Scientist: Which surface does this nanobody cover on its target, a bacterial nuclear transport factor 2 family protein?

The target is: MASAVDLWHQCVENASLNPEMMTEDVVFHSPYVYTPIKGKINVSRYLEAAGMVFLNSNFRYIEEIIGDKQACLVFEVTINDLYVNGVDYLIWNDQQKLTEIRVFIRPFEALNEIKKFMVKYL

The starting nanobody is: EVQLVESGGRLVRTGGSLRLSCAASGFTFSSYIMGWFRQAPGKEREVVAAISAIFGVTWHADFVKGRFTISRDNAKNTVYLQMNSLKPEDTAVYYCAASRFRFSPPSIDYWGQGTQVTVSS

The two are predicted to dock like this:
Amino acid sequence: MASAVDLWHQCVENASLNPEMMTEDVVFHSPYVYTPIKGKINVSRYLEAAGMVFLNSNFRYIEEIIGDKQACLVFEVTINDLYVNGVDYLIWNDQQKLTEIRVFIRPFEALNEIKKFMVKYL
Amino acid sequence: EVQLVESGGRLVRTGGSLRLSCAASGFTFSSYIMGWFRQAPGKEREVVAAISAIFGVTWHADFVKGRFTISRDNAKNTVYLQMNSLKPEDTAVYYCAASRFRFSPPSIDYWGQGTQVTVSS
């Protein structure tokens, strides 16, 4: 059984979603708005859109802290000379399916610029 | 055999419009990110626009934002680039591309042969 973190890396790095990596009632908390995105289809659409933001970029994970059923994956990327640094916080169940995803982004100017693209998918 | 066949490139005046088409065959079109690169003489290929496989999320490079629009028709296995308000700087060979992964030249699975777009003053 592939680990949730391995499946996540495949998804993020390949811009190729696997909806079976998430539960039907998965919840996603964006860094831009309070209201979470709920459900596998809605979260999959959001994640596909997020992948397009980083499409032609140097996105990479620089540090990973992996626990029993959660992980913090720290990333860096530069988009059009804008430095972006963030954390993908993942929670999964005994079947290695994601149940909750939270994303944090710094600095403010990076968060603000990415929101302009992402707002229509929230 | 995989084929990506571009059409629609021609000479147009500054401010004019063109629509490029790319007909795809030989692979499962709906499973691929489709998009367009361009290459001007003496420059490297650069991504112009891309459209995601499942939900049709579009991305456009800043230098064409507001002027170019990518779209796809999965029933016809075709991706389009509507090019408006053309400038001399848009003169290039435009390449259709398909990828299951990221959209940079080393990551592209299939390339078209290219179609020449020339924008005169």
């Amino acid at each position: 059984m592939a680990s949730a973190v391995d499946l996540w890396h495949q998804c993020v790095e390949n811009a190729s979603l696997n909806p079976e990596m998430m539960t039907e009632d998965v919840v996603f908390h964006s860094p831009y708005v309070y209201t979470p995105i709920k459900g596998k289809i809605n979260v999959s659409r959001y994640l596909e859109a997020a992948g397009m933001v980083f499409l032609n970029s140097n996105f990479r994970y620089i540090e990973e802290i992996i626990g029993d059923k959660q992980a913090c994956l720290v990333f860096e990327v530069t988009i059009n000379d804008l430095y972006v640094n963030g954390v993908d916080y993942l929670i999964w169940n005994d079947q290695q399916k994601l149940t909750e995803i939270r994303v944090f982004i710094r600095p403010f100017e990076a968060l603000n610029e990415i929101k302009k693209f992402m707002v229509k998918y929230l | 055999e995989v084929q990506l066949v571009e059409s629609g490139g021609r000479l147009v005046r500054t401010g004019g419009s063109l629509r490029l088409s790319c007909a795809a065959s030989g692979f499962t079109f709906s499973s691929y990110i489709m998009g367009w690169f361009r290459q001007a003489p003496g420059k490297e290929r650069e991504v112009v626009a891309a459209i995601s496989a499942i939900f049709g999320v579009t991305w456009h490079a800043d230098f064409v934002k507001g002027r170019f629009t990518i779209s796809r028709d999965n029933a016809k296995n075709t991706v389009y680039l509507q090019m408006n308000s053309l400038k001399p700087e848009d003169t290039a060979v435009y390449y259709c591309a398909a990828s299951r992964f990221r959209f940079s030249p080393p990551s592209i699975d299939y390339w078209g042969q290219g179609t020449q777009v020339t924008v005169s003053s």

Colleague: It covers a helix bearing the target's Glu48 and Met52, the following loop with Leu55 and Asn56, and a patch around Ala15. Numbering runs sequentially along each chain, without an antibody scheme. Every structure and binding outcome here is computed rather than measured.

Scientist: Take each variant against the parent sequence, meaning the best design so far. Would A50M disrupt binding?

Colleague: Yes, predicted binding is severely disrupted. The binder's Ala50, in CDR2, only grazes the target's Met52 and Leu55. With methionine, no reliable bound arrangement emerges, which suggests there is little room for a longer side chain.

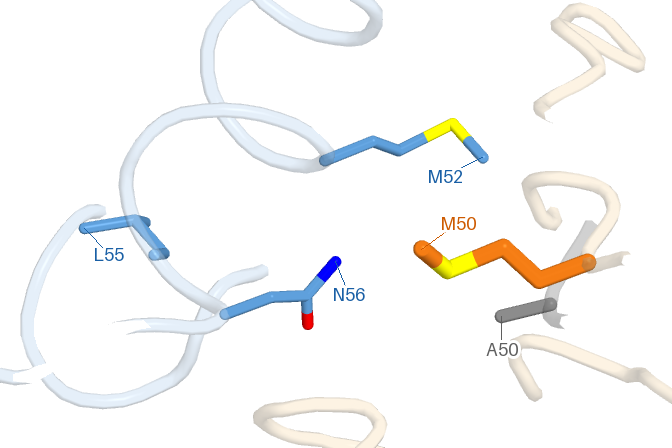
A50M is shown near target Met52, Leu55 and Asn56, with the old side chain gray, the new one orange and target residues blue. These views use one predicted model apiece and draw its polar contacts as dashes; only those that persist from model to model count as bonds in the text.

Scientist: Could A50V with R102G weaken the interaction?

Colleague: Yes, it likely weakens it greatly. Besides enlarging binder position 50, this variant removes a CDR3 arginine lying lightly against the target's Val12, Glu13, Phe54, Leu55 and Phe59. The complex cannot be modelled with confidence. Crowding by valine or a loop loosened by glycine could be responsible.

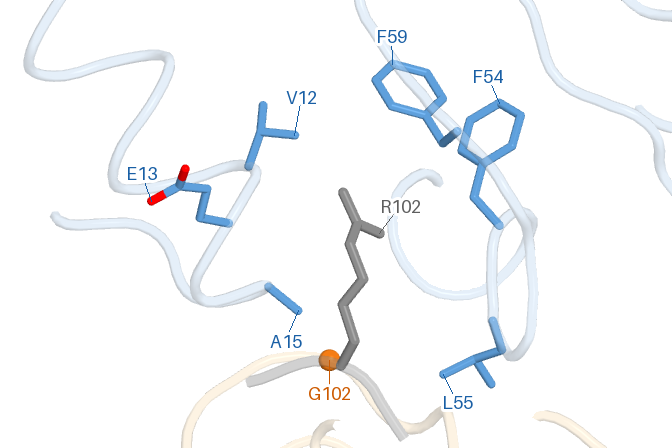
R102G is shown with target Val12, Glu13, Phe54, Leu55 and Phe59.

Scientist: Could V57I boost affinity?

Colleague: Yes, binding is predicted to improve. Val57 in CDR2 rests against the target's Ala49, Met52 and Tyr121. Isoleucine keeps those contacts and reaches Glu48 too, so its extra carbon probably fills this largely hydrophobic patch better. V57I joins the parent sequence.

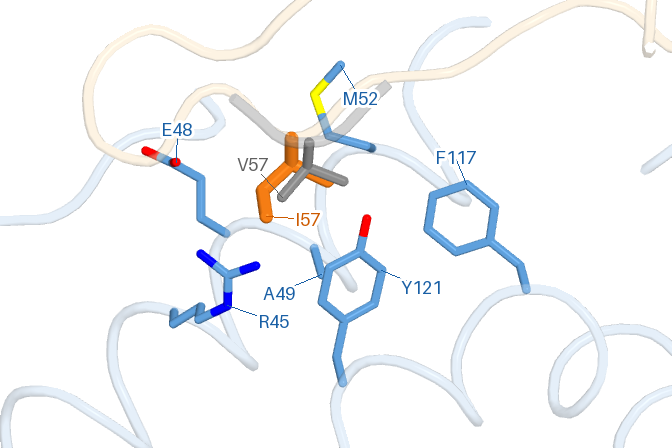
V57I is shown with target Glu48, Ala49, Met52 and Tyr121.

Scientist: Would I57Y compromise the binder's hold?

Colleague: Yes, the modelled hold is weaker. Tyrosine retains isoleucine's partners and adds packing and a hydrogen bond to the backbone of target Arg45. However, binder Phe103 loses its backbone hydrogen bond with target Leu55. Accommodating the ring may shift the binder at CDR3's expense.

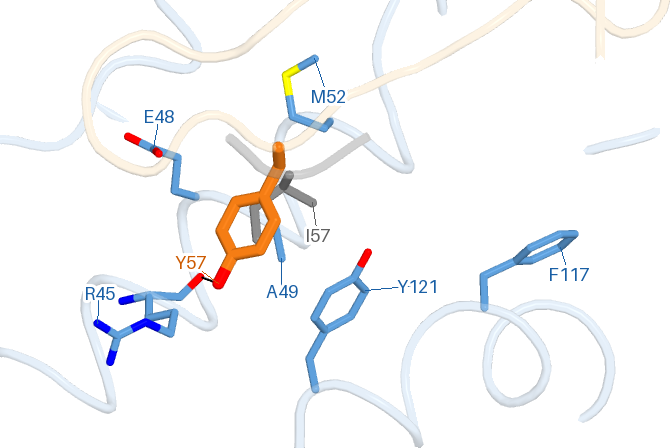
I57Y is shown with target Arg45, Glu48, Ala49, Met52 and Tyr121.

Scientist: How would you characterise the effect of I57E?

Colleague: Very unfavourable: predicted binding suffers badly, and no dependable complex emerges. Glutamate would put a negative charge where isoleucine meets the target's Ala49, Met52 and Tyr121. Burying that charge, especially beside target Glu48, is probably costly.

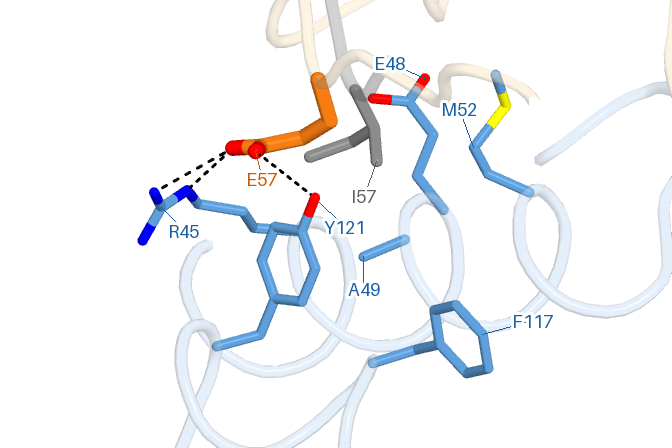
I57E is shown with target Glu48, Ala49, Met52 and Tyr121.

Scientist: Is binding better after F29I with I57V, or not?

Colleague: Not better; it is predicted to be about unchanged. Position 29 in CDR1 makes no lasting target contact with either side chain. Binder Val57 gives up target Glu48, and the backbone bond from Phe103 to target Leu55 disappears. Since valine alone fares worse than isoleucine, F29I may compensate, though the contacts don't show how. The parent sequence keeps Phe29 and Ile57.

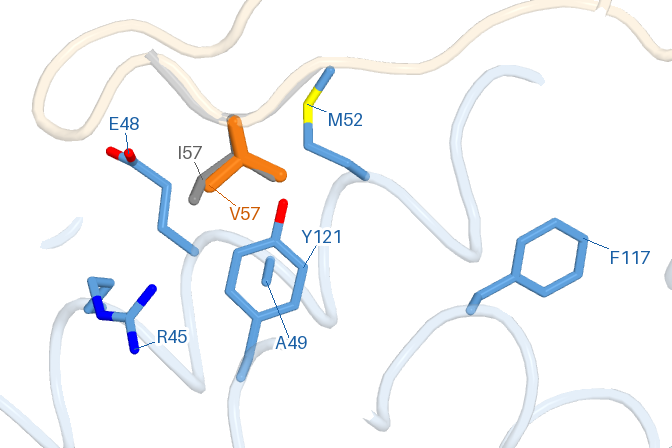
I57V is shown with target Glu48, Ala49, Met52 and Tyr121.

Scientist: Would I54T with S104T disrupt binding?

Colleague: No, the pair enhances predicted binding. In CDR2, Ile54 hydrogen-bonds to target Glu48 only through its backbone, and threonine adds a bond through its hydroxyl. In CDR3, Ser104 just brushes target Leu55 and Asn56, whereas threonine, with its extra methyl, settles against Asn56. Either change or both could explain the gain, and both are carried forward.

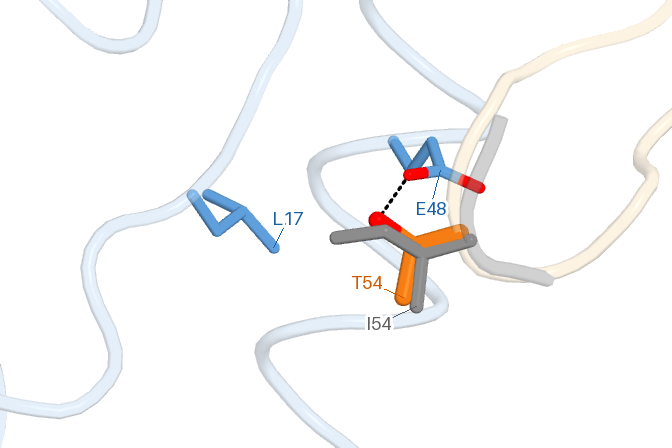
I54T is shown with target Leu17 and Glu48.

Scientist: Could R100W weaken the interaction?

Colleague: Yes, it is expected to weaken it. Arg100 in CDR3 forms a backbone-to-backbone hydrogen bond with target Ala15. Tryptophan preserves it and also leans on target Asn14, so the contacts don't explain the loss. Perhaps a positive charge suits the neighbourhood of target Glu13 better than a bulky ring.

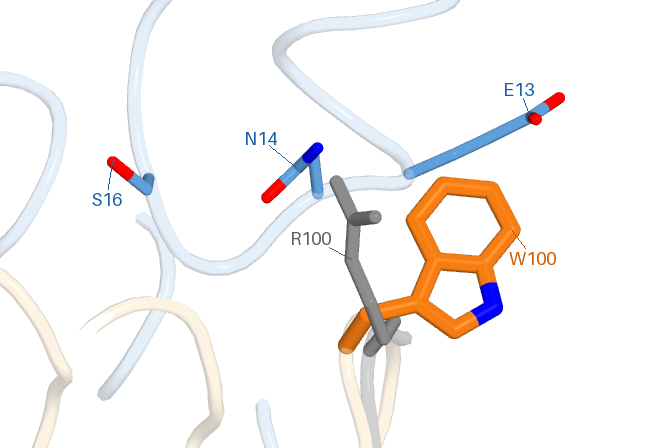
R100W is shown with target Glu13, Asn14 and Ser16.

Scientist: Could F101K boost affinity?

Colleague: Yes, it likely boosts binding. In the parent sequence, Phe101 of CDR3 lies against target Glu13, and lysine does the same. A flexible, positive side chain plausibly complements that acidic residue better, although no salt bridge is modelled. F101K is kept.

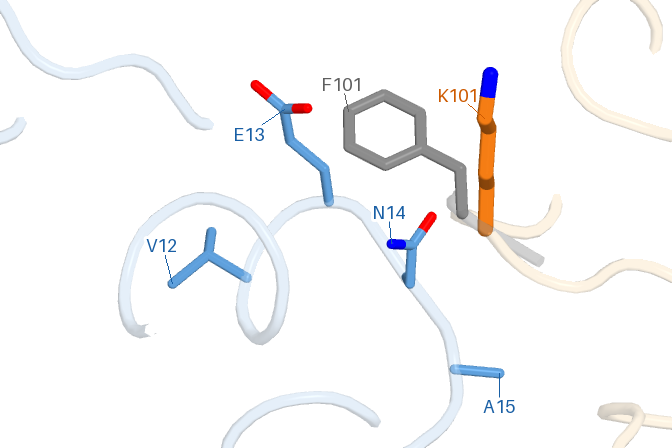
F101K is shown with target Val12, Glu13, Asn14 and Ala15.

Scientist: Would G56S compromise the hold on the target?

Colleague: Unlikely; the predicted hold stays about the same. Glycine and serine at this CDR2 position both merely skim target Glu48, so the hydroxyl seems to add little. The parent sequence retains glycine.

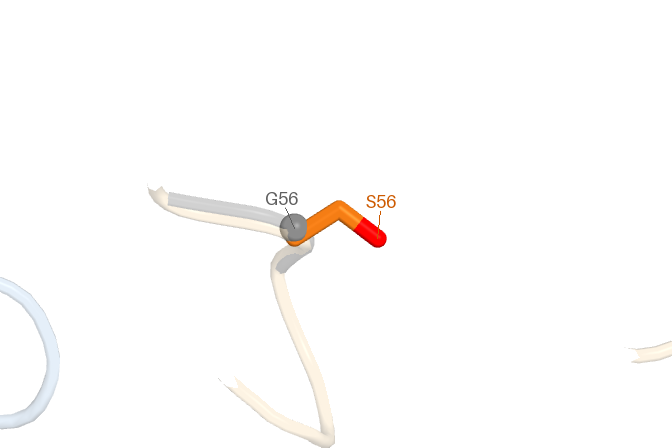
G56S is shown with no target residue close enough to be drawn.

Scientist: Characterise the effect of A50V with I51M.

Colleague: Very unfavourable: computed binding falls sharply. Binder Val50 presses on target Met52 and Leu55, while neighbouring position 51 hardly reaches Met52 before or after. Binder Trp59 gains contact with target Phe117, but Ile33 and Arg100 lose their contacts with target Ala15, and Arg102 comes off target Phe59. Valine may wedge the surfaces apart, though its effect isn't separated from that of I51M.

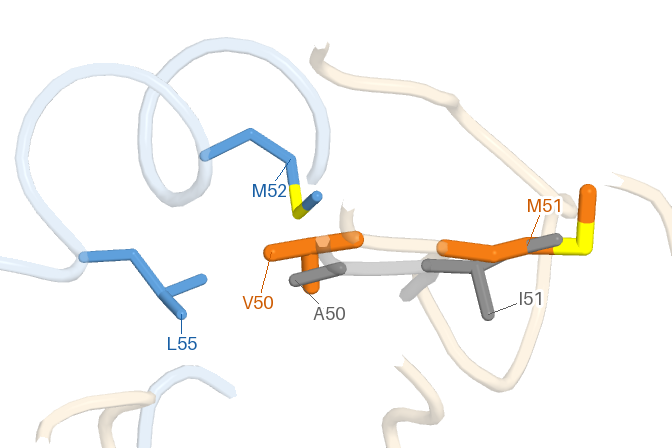
A50V and I51M are shown with target Met52 and Leu55.

Scientist: Is binding better after F55N, or not?

Colleague: No, it is predicted to be far worse. Phe55 in CDR2 lies across the target's Ser44, Arg45 and Glu48, with its backbone bonded to Glu48. Asparagine adds a hydrogen bond to Glu48 but loses Ser44, and binder Thr54 loses its side-chain bond to Glu48. The new polar contact apparently cannot replace the ring's broad packing.

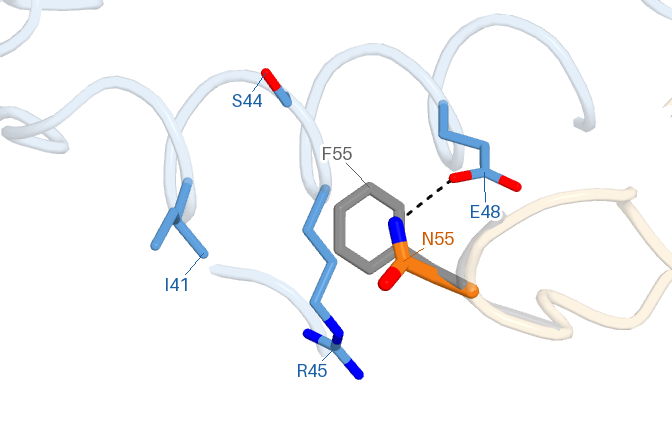
F55N is shown with target Ile41, Ser44, Arg45 and Glu48.

Scientist: Would F55Q with T104Y disrupt binding?

Colleague: Yes, modelled binding is badly disrupted. Glutamine also loses target Ser44, and the binder's Thr54 hydroxyl again lets go of target Glu48. Tyr104 still meets target Asn56, but Ile33 in CDR1 loses target Leu55. Removing the ring at 55 probably matters, although the bulky tyrosine may contribute.

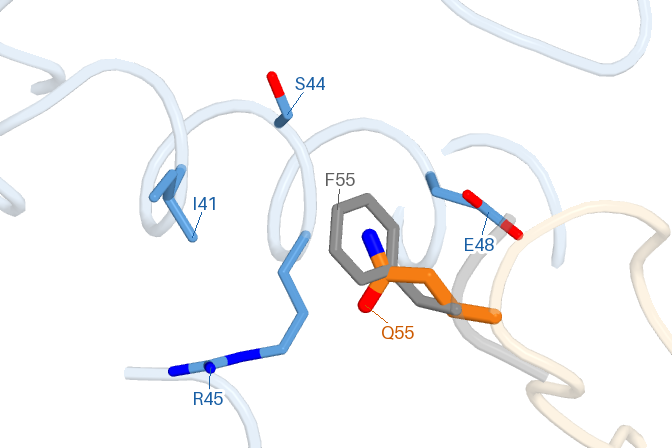
F55Q is shown with target Ile41, Ser44, Arg45 and Glu48.

Scientist: Could F55R weaken the interaction?

Colleague: Yes, a large loss is expected. Arginine keeps phenylalanine's partners and even forms a salt bridge with target Glu48. Yet the binder loses Thr54's side-chain bond to that glutamate and Arg100's backbone bond to target Ala15. Arginine may compete for Glu48 and seat the loop less well than a flat ring.

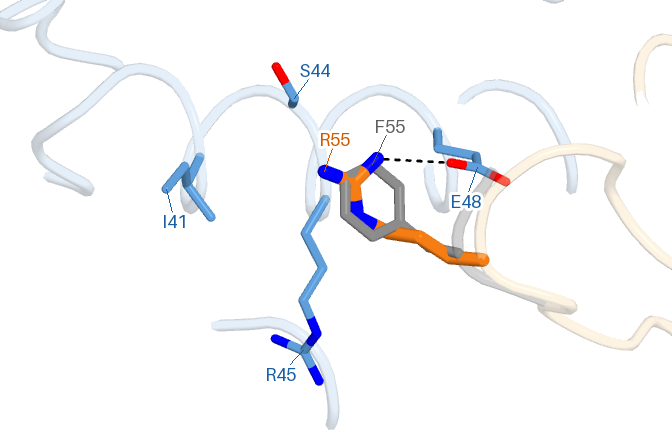
F55R is shown with target Ile41, Ser44, Arg45 and Glu48.

Scientist: Could I57K with T104Q boost affinity?

Colleague: No, predicted binding drops steeply. In this parent sequence, Ile57 nestles among the target's Arg45, Glu48, Ala49, Met52, Phe117 and Tyr121. Lysine keeps only Tyr121 and hydrogen-bonds to the backbone of target Leu122, while binder Gln104 adds a hydrogen bond to target Asn56. Binder Trp59 loses target Met52, and Arg100's backbone bond moves from target Ala15 to Asn14. Lysine's charge probably suits the hydrophobic patch poorly, but neither change is isolated.

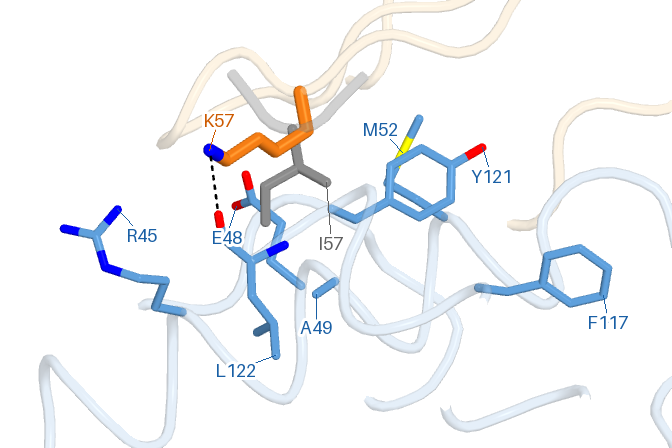
I57K is shown with target Ala49, Met52, Phe117, Tyr121 and Leu122.

Scientist: Which design is best overall?

Colleague: The one carrying I54T, V57I, F101K and S104T. It is predicted to bind far better than the start, with a confidently modelled interface.

Its sequence is: EVQLVESGGRLVRTGGSLRLSCAASGFTFSSYIMGWFRQAPGKEREVVAAISATFGITWHADFVKGRFTISRDNAKNTVYLQMNSLKPEDTAVYYCAASRKRFTPPSIDYWGQGTQVTVSS

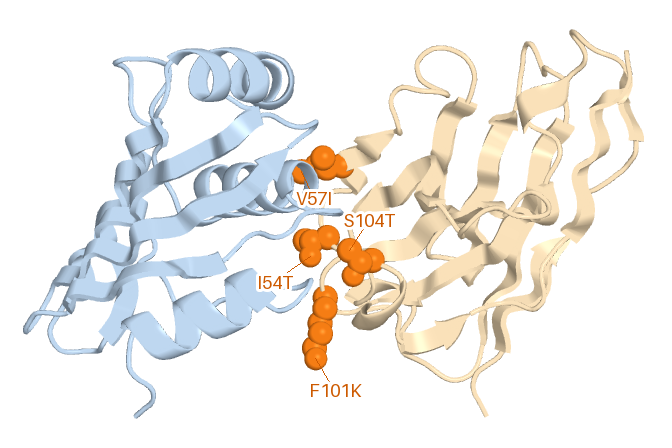
The whole final complex is shown with the target pale blue, the binder pale orange and side chains that differ from the start as orange spheres.

Scientist: What does this target want from a binder?

Colleague: The predictions favour a CDR2 fitted closely to the target helix: aromatic Phe55 across Ser44 and Arg45, branched, hydrophobic Ile57 against Ala49, Met52 and Tyr121, and Trp59 over Met52 and Leu55. Small hydroxyl side chains at binder positions 52 and 54 hydrogen-bond to target Glu48.

In CDR3, they favour positive Lys101 beside target Glu13, and backbone bonds from Arg100 and Phe103 to target Ala15 and Leu55. Compact Thr104 meets target Asn56, though its benefit is seen only together with Thr54. The binder's Ile33 and framework Val47 add nonpolar packing on the target's loops.

They argue against enlarging binder Ala50, placing a charge or tyrosine at 57, putting tryptophan at 100, or trading Phe55 for a polar or charged residue. An added hydrogen bond or salt bridge tends not to pay when existing contacts are lost elsewhere.